The target is a SKP1 component POZ domain-containing protein from the grass family, Poaceae. Its binding site is mostly helical, with a nonpolar patch formed by strand residue F22 and helix residues I61 and A62, and a more polar surface nearby that includes N66, E81 and Y82.

Target sequence: MAERSDTEADFVVLRCFDGEEFRVPSALARRSEVVTAGVGAGERVVPVPGAVAGRVLAAVIAYWANRDGAAAADAGRYDEEYVAGLSHDMRVDVINAAYHLNERSLLELFA

The binder is a nanobody (VHH) that starts as: EVQLVESGGGVVQPGGSLRLSCAASGFLLYAYNLYWYRQAAGIERELIAAINIVGDIKYVDSVKGRFTISRDNSENTMYLQMNSLRAEDTGLYYCARSRGGSRFDFGPEDMASWGQGTLVTVSS

In silico complex, binder last:
């Protein structure tokens, strides 16, 4: 119980240029090398570079949360559904976000 | 430890307004498709509003233009603003989230978690 409380207290806030903020468990955000570096430097709030809108960042974080929770047998199907569910413009925006966040798994997903 | 807690219900006059809240714990609310349902006495729950992961929104015809779904990602909370309330809006209001691995559309899927509901009564 106490150990889970300590883990839950380990959050980072990601702030988008449009003012949207996301409170994200640090463990999920470590997929981004940019966020990892900010947390390692002691930042409680990490600004997201590259003019990434909040709704685009929401799609990135959703990938993290759902992919980490997916059983291995479902991972490929989730990746296909994630990509298929994005409009063309949103795919471009997610790729841009992944680039600026140095989030390699998403970049590979769209390669 | 996935929990959804609705609040904001109450007694209002016809034409009045209420804002319902759905506070989420144990998961990131914006990572799932989210739904508002209502249940009048003796009737099955009916879907009234939904918001998907990327912010697309759907309403049933009976509430379009009167209800507005939204979410606050920094507070991990979803809202339902209800305006121009009518007697037929009386019921128990629930929020629900989809099962993980969700699509970005609103296709049929089993709801994985429900709140306990908040009561809305519209009467003179």
């Amino acid at each position: 119980m106490a150990e889970r409380s300590d883990t839950e207290a380990d959050f980072v806030v990601l702030r988008c240029f449009d003012g949207e903020e996301f409170r994200v468990p640090s463990a999920l955000a470590r997929r981004s090398e940019v966020v990892t570096a900010g947390v390692g430097a002691g930042e409680r709030v990490v600004p997201v570079p590259g003019a990434v809108a909040g709704r685009v960042l929401a799609a990135v974080i959703a990938y993290w949360a759902n992919r980490d929770g997916a059983a291995a047998a479902d991972a490929g199907r989730y990746d296909e559904e994630y990509v298929a569910g994005l409009s063309h413009d949103m795919r471009v925006d997610v790729i841009n976000a992944a680039y600026h966040l140095n989030e390699r798994s998403l970049l590979e997903l769209f390669a | 430890e996935v929990q959804l807690v609705e609040s904001g219900g109450g007694v209002v006059q016809p034409g009045g307004s209420l804002r319902l809240s759905c506070a989420a714990s144990g998961f990131l609310l914006y990572a799932y498709n989210l739904y508002w349902y209502r249940q009048a006495a003796g009737i099955e729950r009916e879907l009234i509003a939904a918001i998907n992961i990327v912010g697309d929104i759907k309403y049933v015809d009976s509430v379009k233009g009167r209800f507005t779904i939204s979410r606050d990602n920094s507070e991990n909370t979803m809202y339902l603003q209800m305006n121009s309330l009518r007697a037929e809006d009386t019921g128990l209001y629930y929020c629900a989230r989809s099962r993980g691995g969700s699509r970005f559309d609103f296709g049929p899927e089993d709801m994985a978690s429900w709140g306990q509901g908040t009561l809305v009564t519209v009467s003179s």

Numbering is sequential along each chain and follows no antibody scheme. Each step modifies the incumbent, the best design so far. All structures and binding effects here are computed estimates that await testing at the bench.

## Step 1: L34T/S102G/D105L

Binder S102 in CDR3 grazes target Y78, while L34 in CDR1 and D105 in CDR3 make no stable contact. With these substitutions in place, the binder is predicted to underperform the incumbent. No reliable pose emerges, and the sparse original contacts do not explain the loss.

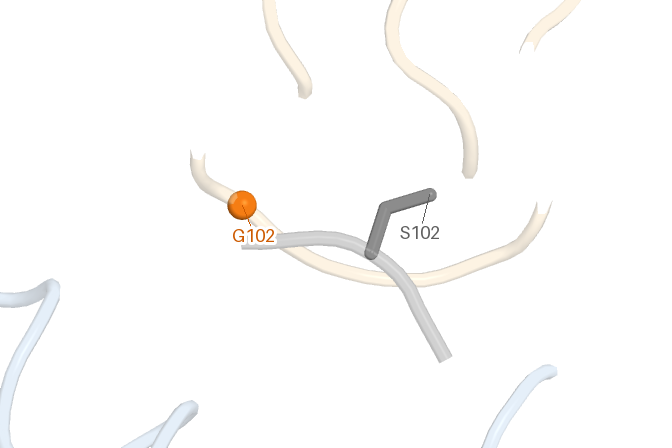
S102G is overlaid on the earlier pose, old side chain gray and new orange, with no target residue (blue in other close-ups) near enough to draw. Here and below, any dashes link polar atoms that lie close in one sampled model; the text follows the consensus of the predictions, so the two can differ.

## Step 2: Y30Q

Binder Y30 in CDR1 rests against target F22 and I61 and hydrogen-bonds to the backbone of R23. In a word, the prediction for Y30Q is worse. The binding mode becomes uncertain. Glutamine can still form hydrogen bonds, but probably cannot replace the ring's packing.

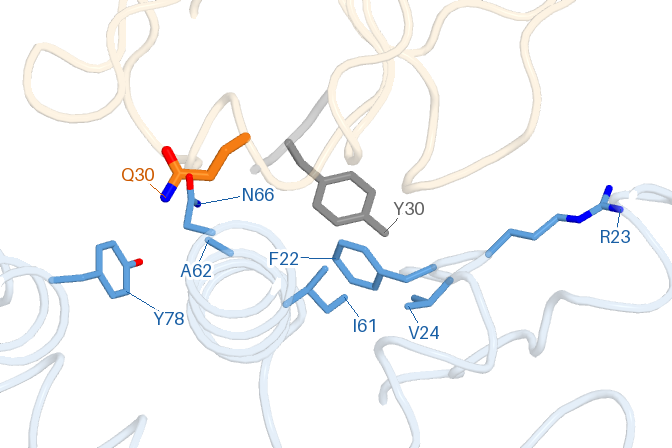
Y30Q is shown with target residues including F22, R23 and I61.

## Step 3: A31V

Binder A31 in CDR1 sits against target A62, and its backbone hydrogen-bonds to target N66. Given A31V, predicted binding drops. The variant has no dependable pose, perhaps because branched valine needs more room than the helix allows.

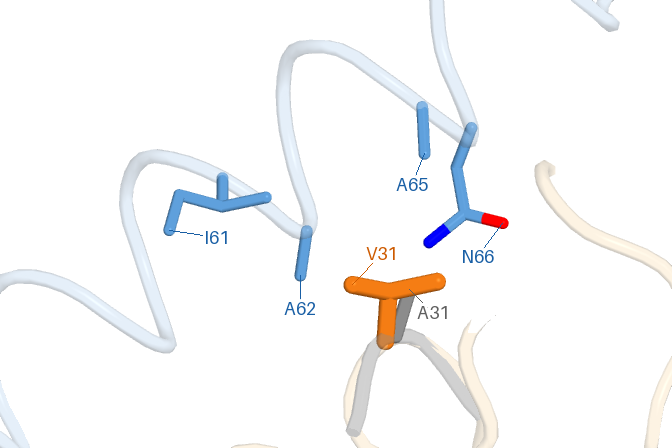
A31V is shown with target I61, A62, A65 and N66.

## Step 4: Y30E

Glutamate replaces the binder tyrosine that meets target F22, R23 and I61. With Y30E in place, the binder is expected to underperform the incumbent. Its placement is unresolved, but burying a charge against nonpolar side chains is likely costly.

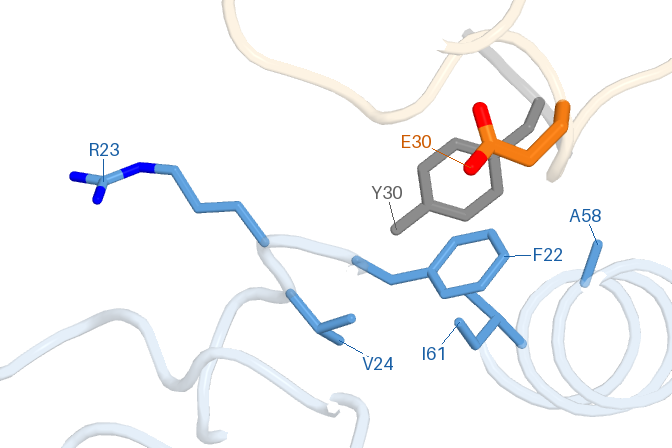
Y30E appears beside target F22, R23, V24, A58 and I61.

## Step 5: F104L

Binder F104 in CDR3 lies against target Y82, G85 and L86. The one-word summary of F104L's computed effect is neutral, so the incumbent stays. Leucine makes no lasting contact, while the backbone of binder G100 gains a hydrogen bond to target Y78, which may offset the lost packing.

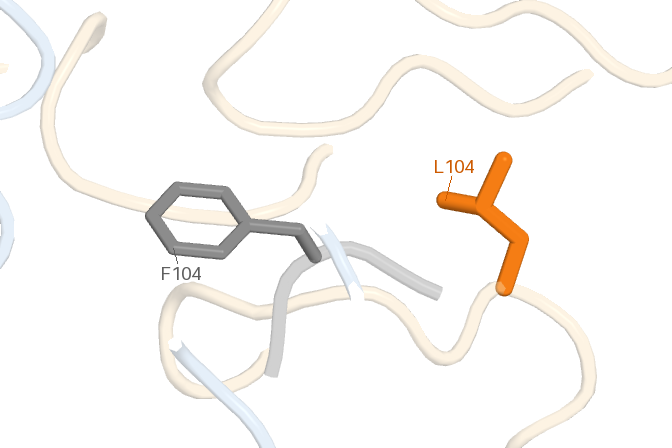
F104L is shown with the old binder overlaid on the new pose and no target residue close enough to draw.

## Step 6: Y30L

Leucine offers a nonpolar alternative where binder Y30 touches target F22 and I61. Modelled binding falls, and no convincing pose is found. Hydrophobicity alone seems insufficient, since leucine lacks both the flat ring and the hydroxyl.

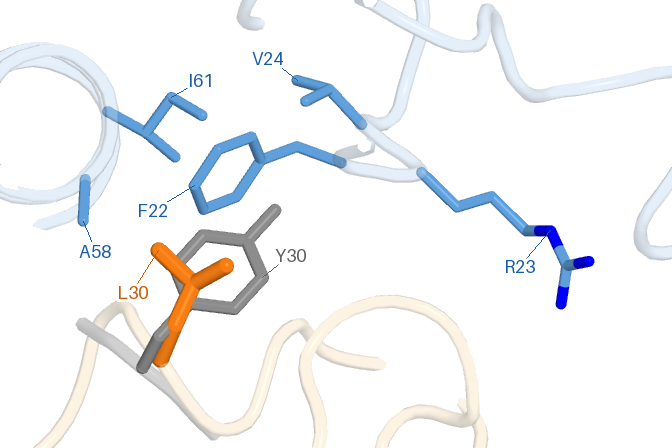
Y30L is drawn with target F22, R23, V24, A58 and I61.

## Step 7: Y30W

Tryptophan enlarges the binder's aromatic side chain beside target F22, R23 and I61. With Y30W in place, the binder trails the incumbent in the prediction. The pose is uncertain, but the result suggests that tyrosine's particular size and shape matter.

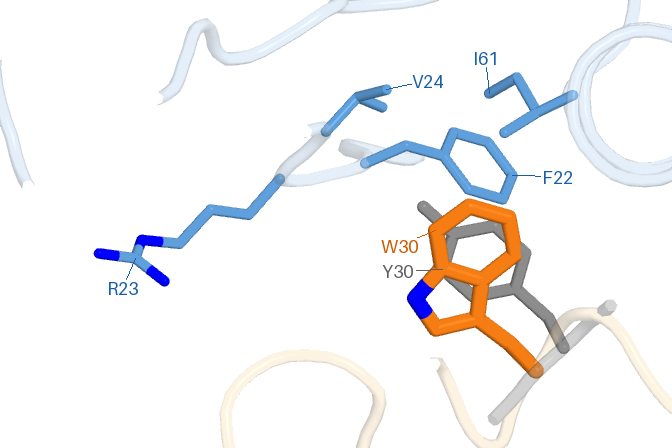
Y30W is drawn with target F22, R23, V24 and I61.

## Step 8: L28Y/F104V

Binder L28 in CDR1 leans on target P25, and binder F104 on target Y82, G85 and L86. In a word, the pair is predicted to be worse. No clear binding mode remains. Since F104L is tolerated, crowding by the new tyrosine is plausible, but neither substitution is tested alone.

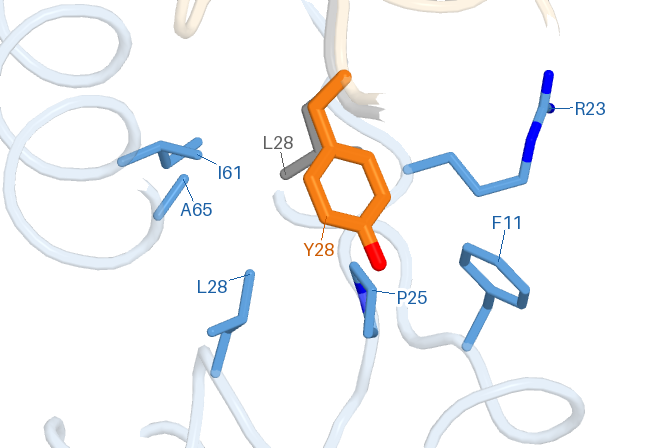
L28Y is shown with target residues including F11, R23 and P25.

## Step 9: Y30K/Y32V/R103N

Binder Y30 contacts target F22, R23 and I61, whereas binder Y32 (CDR1) and R103 (CDR3) only brush target N66 and E81, respectively. Given all three substitutions, computed binding drops. The complex cannot be placed reliably. Losing Y30 could suffice, though the other changes may contribute.

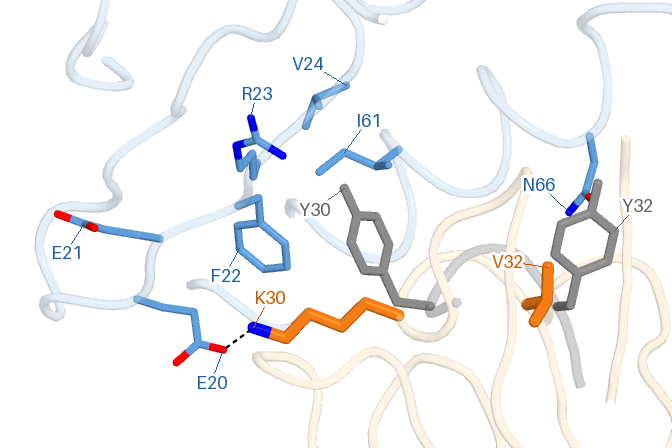
Y30K and Y32V appear with target residues including F22, I61 and N66.

## Step 10: I53N/F104N

Binder I53 in CDR2 touches target A62, while binder F104 covers target Y82, G85 and L86. With both asparagines in place, the binder is predicted to fall short of the incumbent. It has no settled pose, possibly because polar amides suit these largely nonpolar contacts poorly.

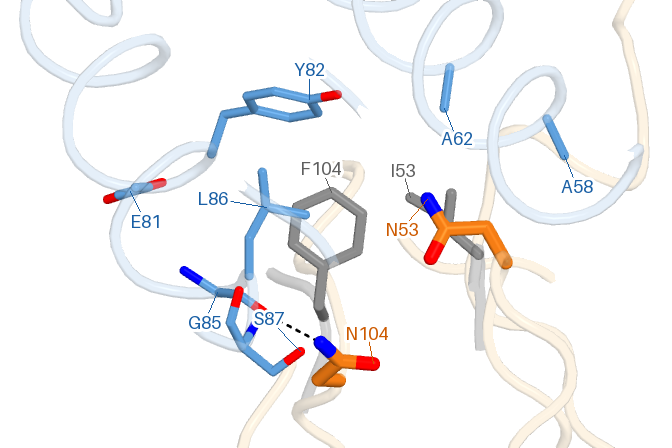
I53N and F104N appear with target residues including A62, Y82, G85 and L86.

## Step 11: L28W

Tryptophan replaces the binder leucine next to target P25. The computed verdict on L28W is worse. Its contacts cannot be assigned confidently, but as with L28Y, a bulky ring may fit badly here.

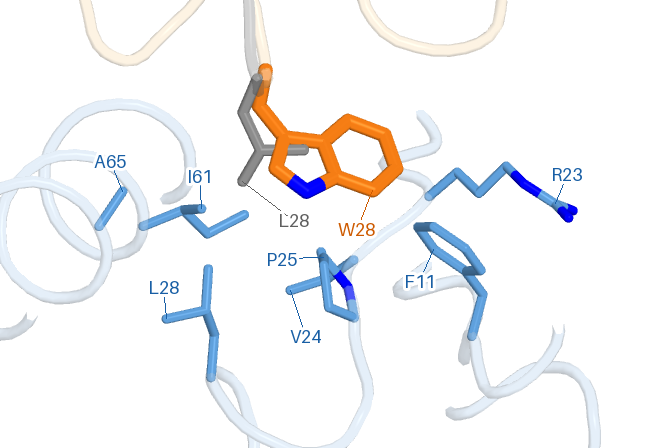
L28W is overlaid on the earlier pose, near target residues including F11, P25 and the target's own L28.

## Step 12: I53V/S102G

Binder I53 rests on target A62, and binder S102 skims target Y78. Given I53V/S102G, predicted binding rises, and this variant becomes the incumbent. V53 keeps the A62 contact, G102 lightly meets target E81, Y82 and G85, and binder F104 gains packing against A62. Glycine may let CDR3 settle differently, although the two effects are not separated. S102G also appears in the losing combination of step 1, so the accompanying substitutions matter.

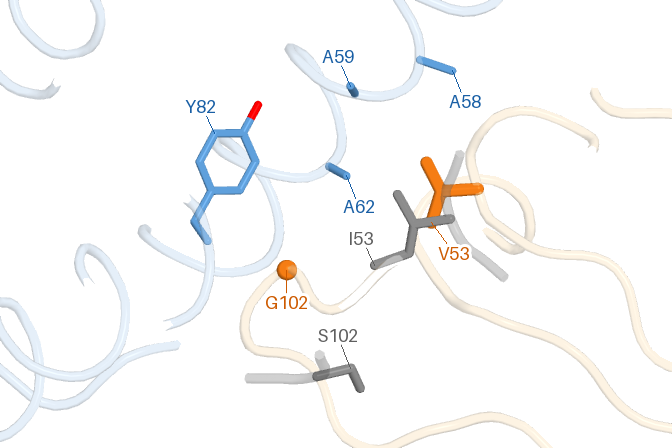
I53V and S102G are shown with target A58, A59, A62 and Y82.

## Step 13: A31R/G100R

Binder A31 abuts target A62, and G100 in CDR3 grazes target N66 and Y78. With both arginines in place, the binder is predicted to underperform the incumbent by a wide margin. No trustworthy pose results. Long, charged side chains probably crowd places where small residues allow a close approach.

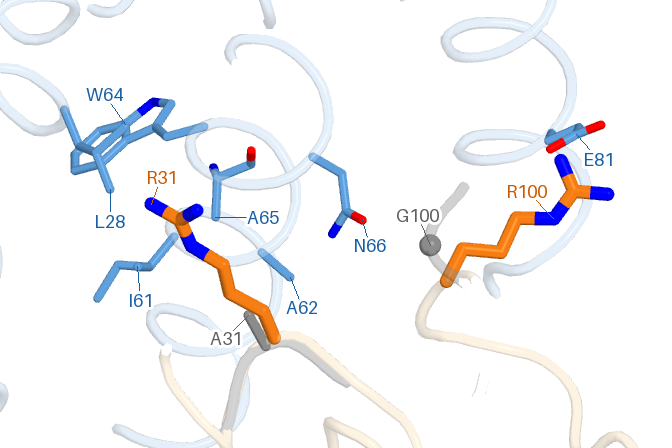
A31R and G100R are overlaid on the earlier pose, with target residues including A62, N66 and E81.

## Step 14: V53I/S98R/D105L

Binder V53 contacts target A62. In CDR3, S98 has no regular partner and D105 just reaches target G85. In a word, the prediction is better, and all three substitutions carry forward.

The restored I53 packs against target A62 and Y82, R98 forms a salt bridge with target E81, and L105 brushes E81. Binder Y30 adds target A58, and binder R99 pairs with target D74 while approaching the like-charged R77. The Y30 hydrogen bond to target R23 is lost, as are a backbone hydrogen bond from binder V54 and a salt bridge from binder D56, both to target R55. A more positive CDR3 plausibly suits the acidic D74 and E81, but no single substitution can take the credit.

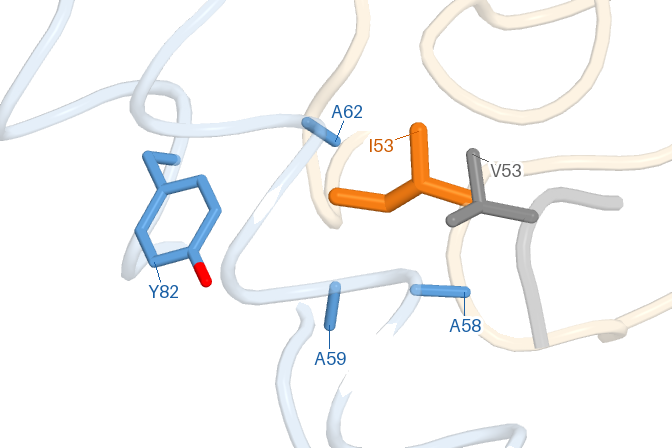
V53I is shown with target A58, A59, A62 and Y82.

## Step 15: L105I

Binder L105, in marginal contact with target E81, changes to its isomer. Given L105I, predicted binding rises sharply, making this the new incumbent. I105 has no persistent target contact, so the contacts do not explain the gain. Its branching near the backbone might favor a useful CDR3 conformation.

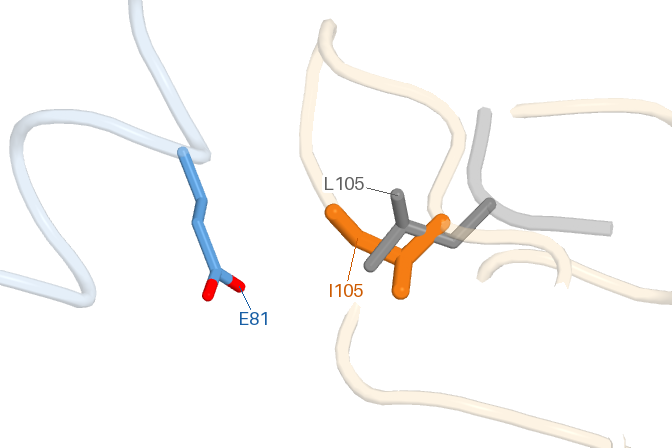
L105I is shown with target E81.

## Step 16: Y30S/R99V

Binder Y30 lies against target F22, A58 and I61. Binder R99 in CDR3 packs against target N66 and Y78 and forms salt bridges with D74 and E81, close to R77. With Y30S/R99V in place, the binder is predicted to fall far behind the incumbent. Its pose is unresolved, probably because short side chains give up both aromatic packing and charge pairing.

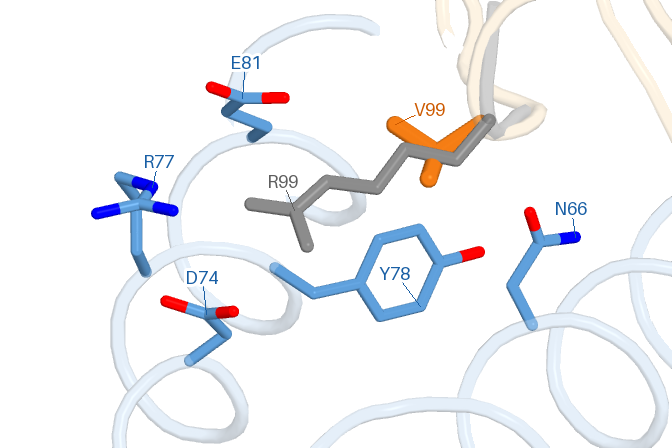
R99V is shown with target N66, D74, R77, Y78 and E81.

## What the predictions favor

The best design comes from step 15. It differs from the start by S98R/S102G/D105I, is predicted to bind far better, and has a confidently modelled interface.

Final sequence: EVQLVESGGGVVQPGGSLRLSCAASGFLLYAYNLYWYRQAAGIERELIAAINIVGDIKYVDSVKGRFTISRDNSENTMYLQMNSLRAEDTGLYYCARRRGGGRFIFGPEDMASWGQGTLVTVSS

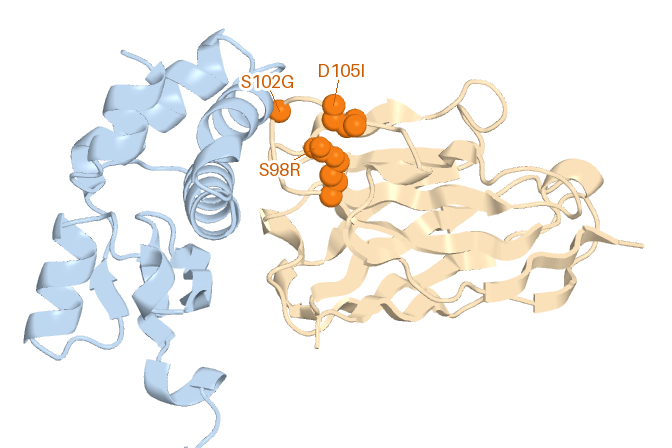
The final complex is shown with the target pale blue, the binder pale orange, and side chains that differ from the start as orange spheres.

On the target's nonpolar surface, the predictions favor a tyrosine at binder position 30 against target F22, A58 and I61, and a small alanine at 31 against A62, with its backbone bonded to N66. Binder Y32 also rests on N66. In CDR2, the favored design has aliphatic side chains, with I53 meeting target A62 and Y82, and V54 meeting target L86 and M90.

In CDR3, the predictions favor arginines at 98 and 99 facing the target's acidic D74 and E81, and glycines at 100 and 102, although this evidence comes from combined substitutions. The loop's backbone supplies hydrogen bonds from G100 to target N66 and Y78, from G102 to target E81 and Y82, and from R103 to target E81 and A84. Isoleucine is strongly preferred over leucine at binder position 105, even without a steady contact.

The predictions argue against replacing binder Y30, enlarging A31 or putting a bulky ring at position 28. Less directly, they also disfavor shortening R99, enlarging G100, and making positions 53 and 104 polar together.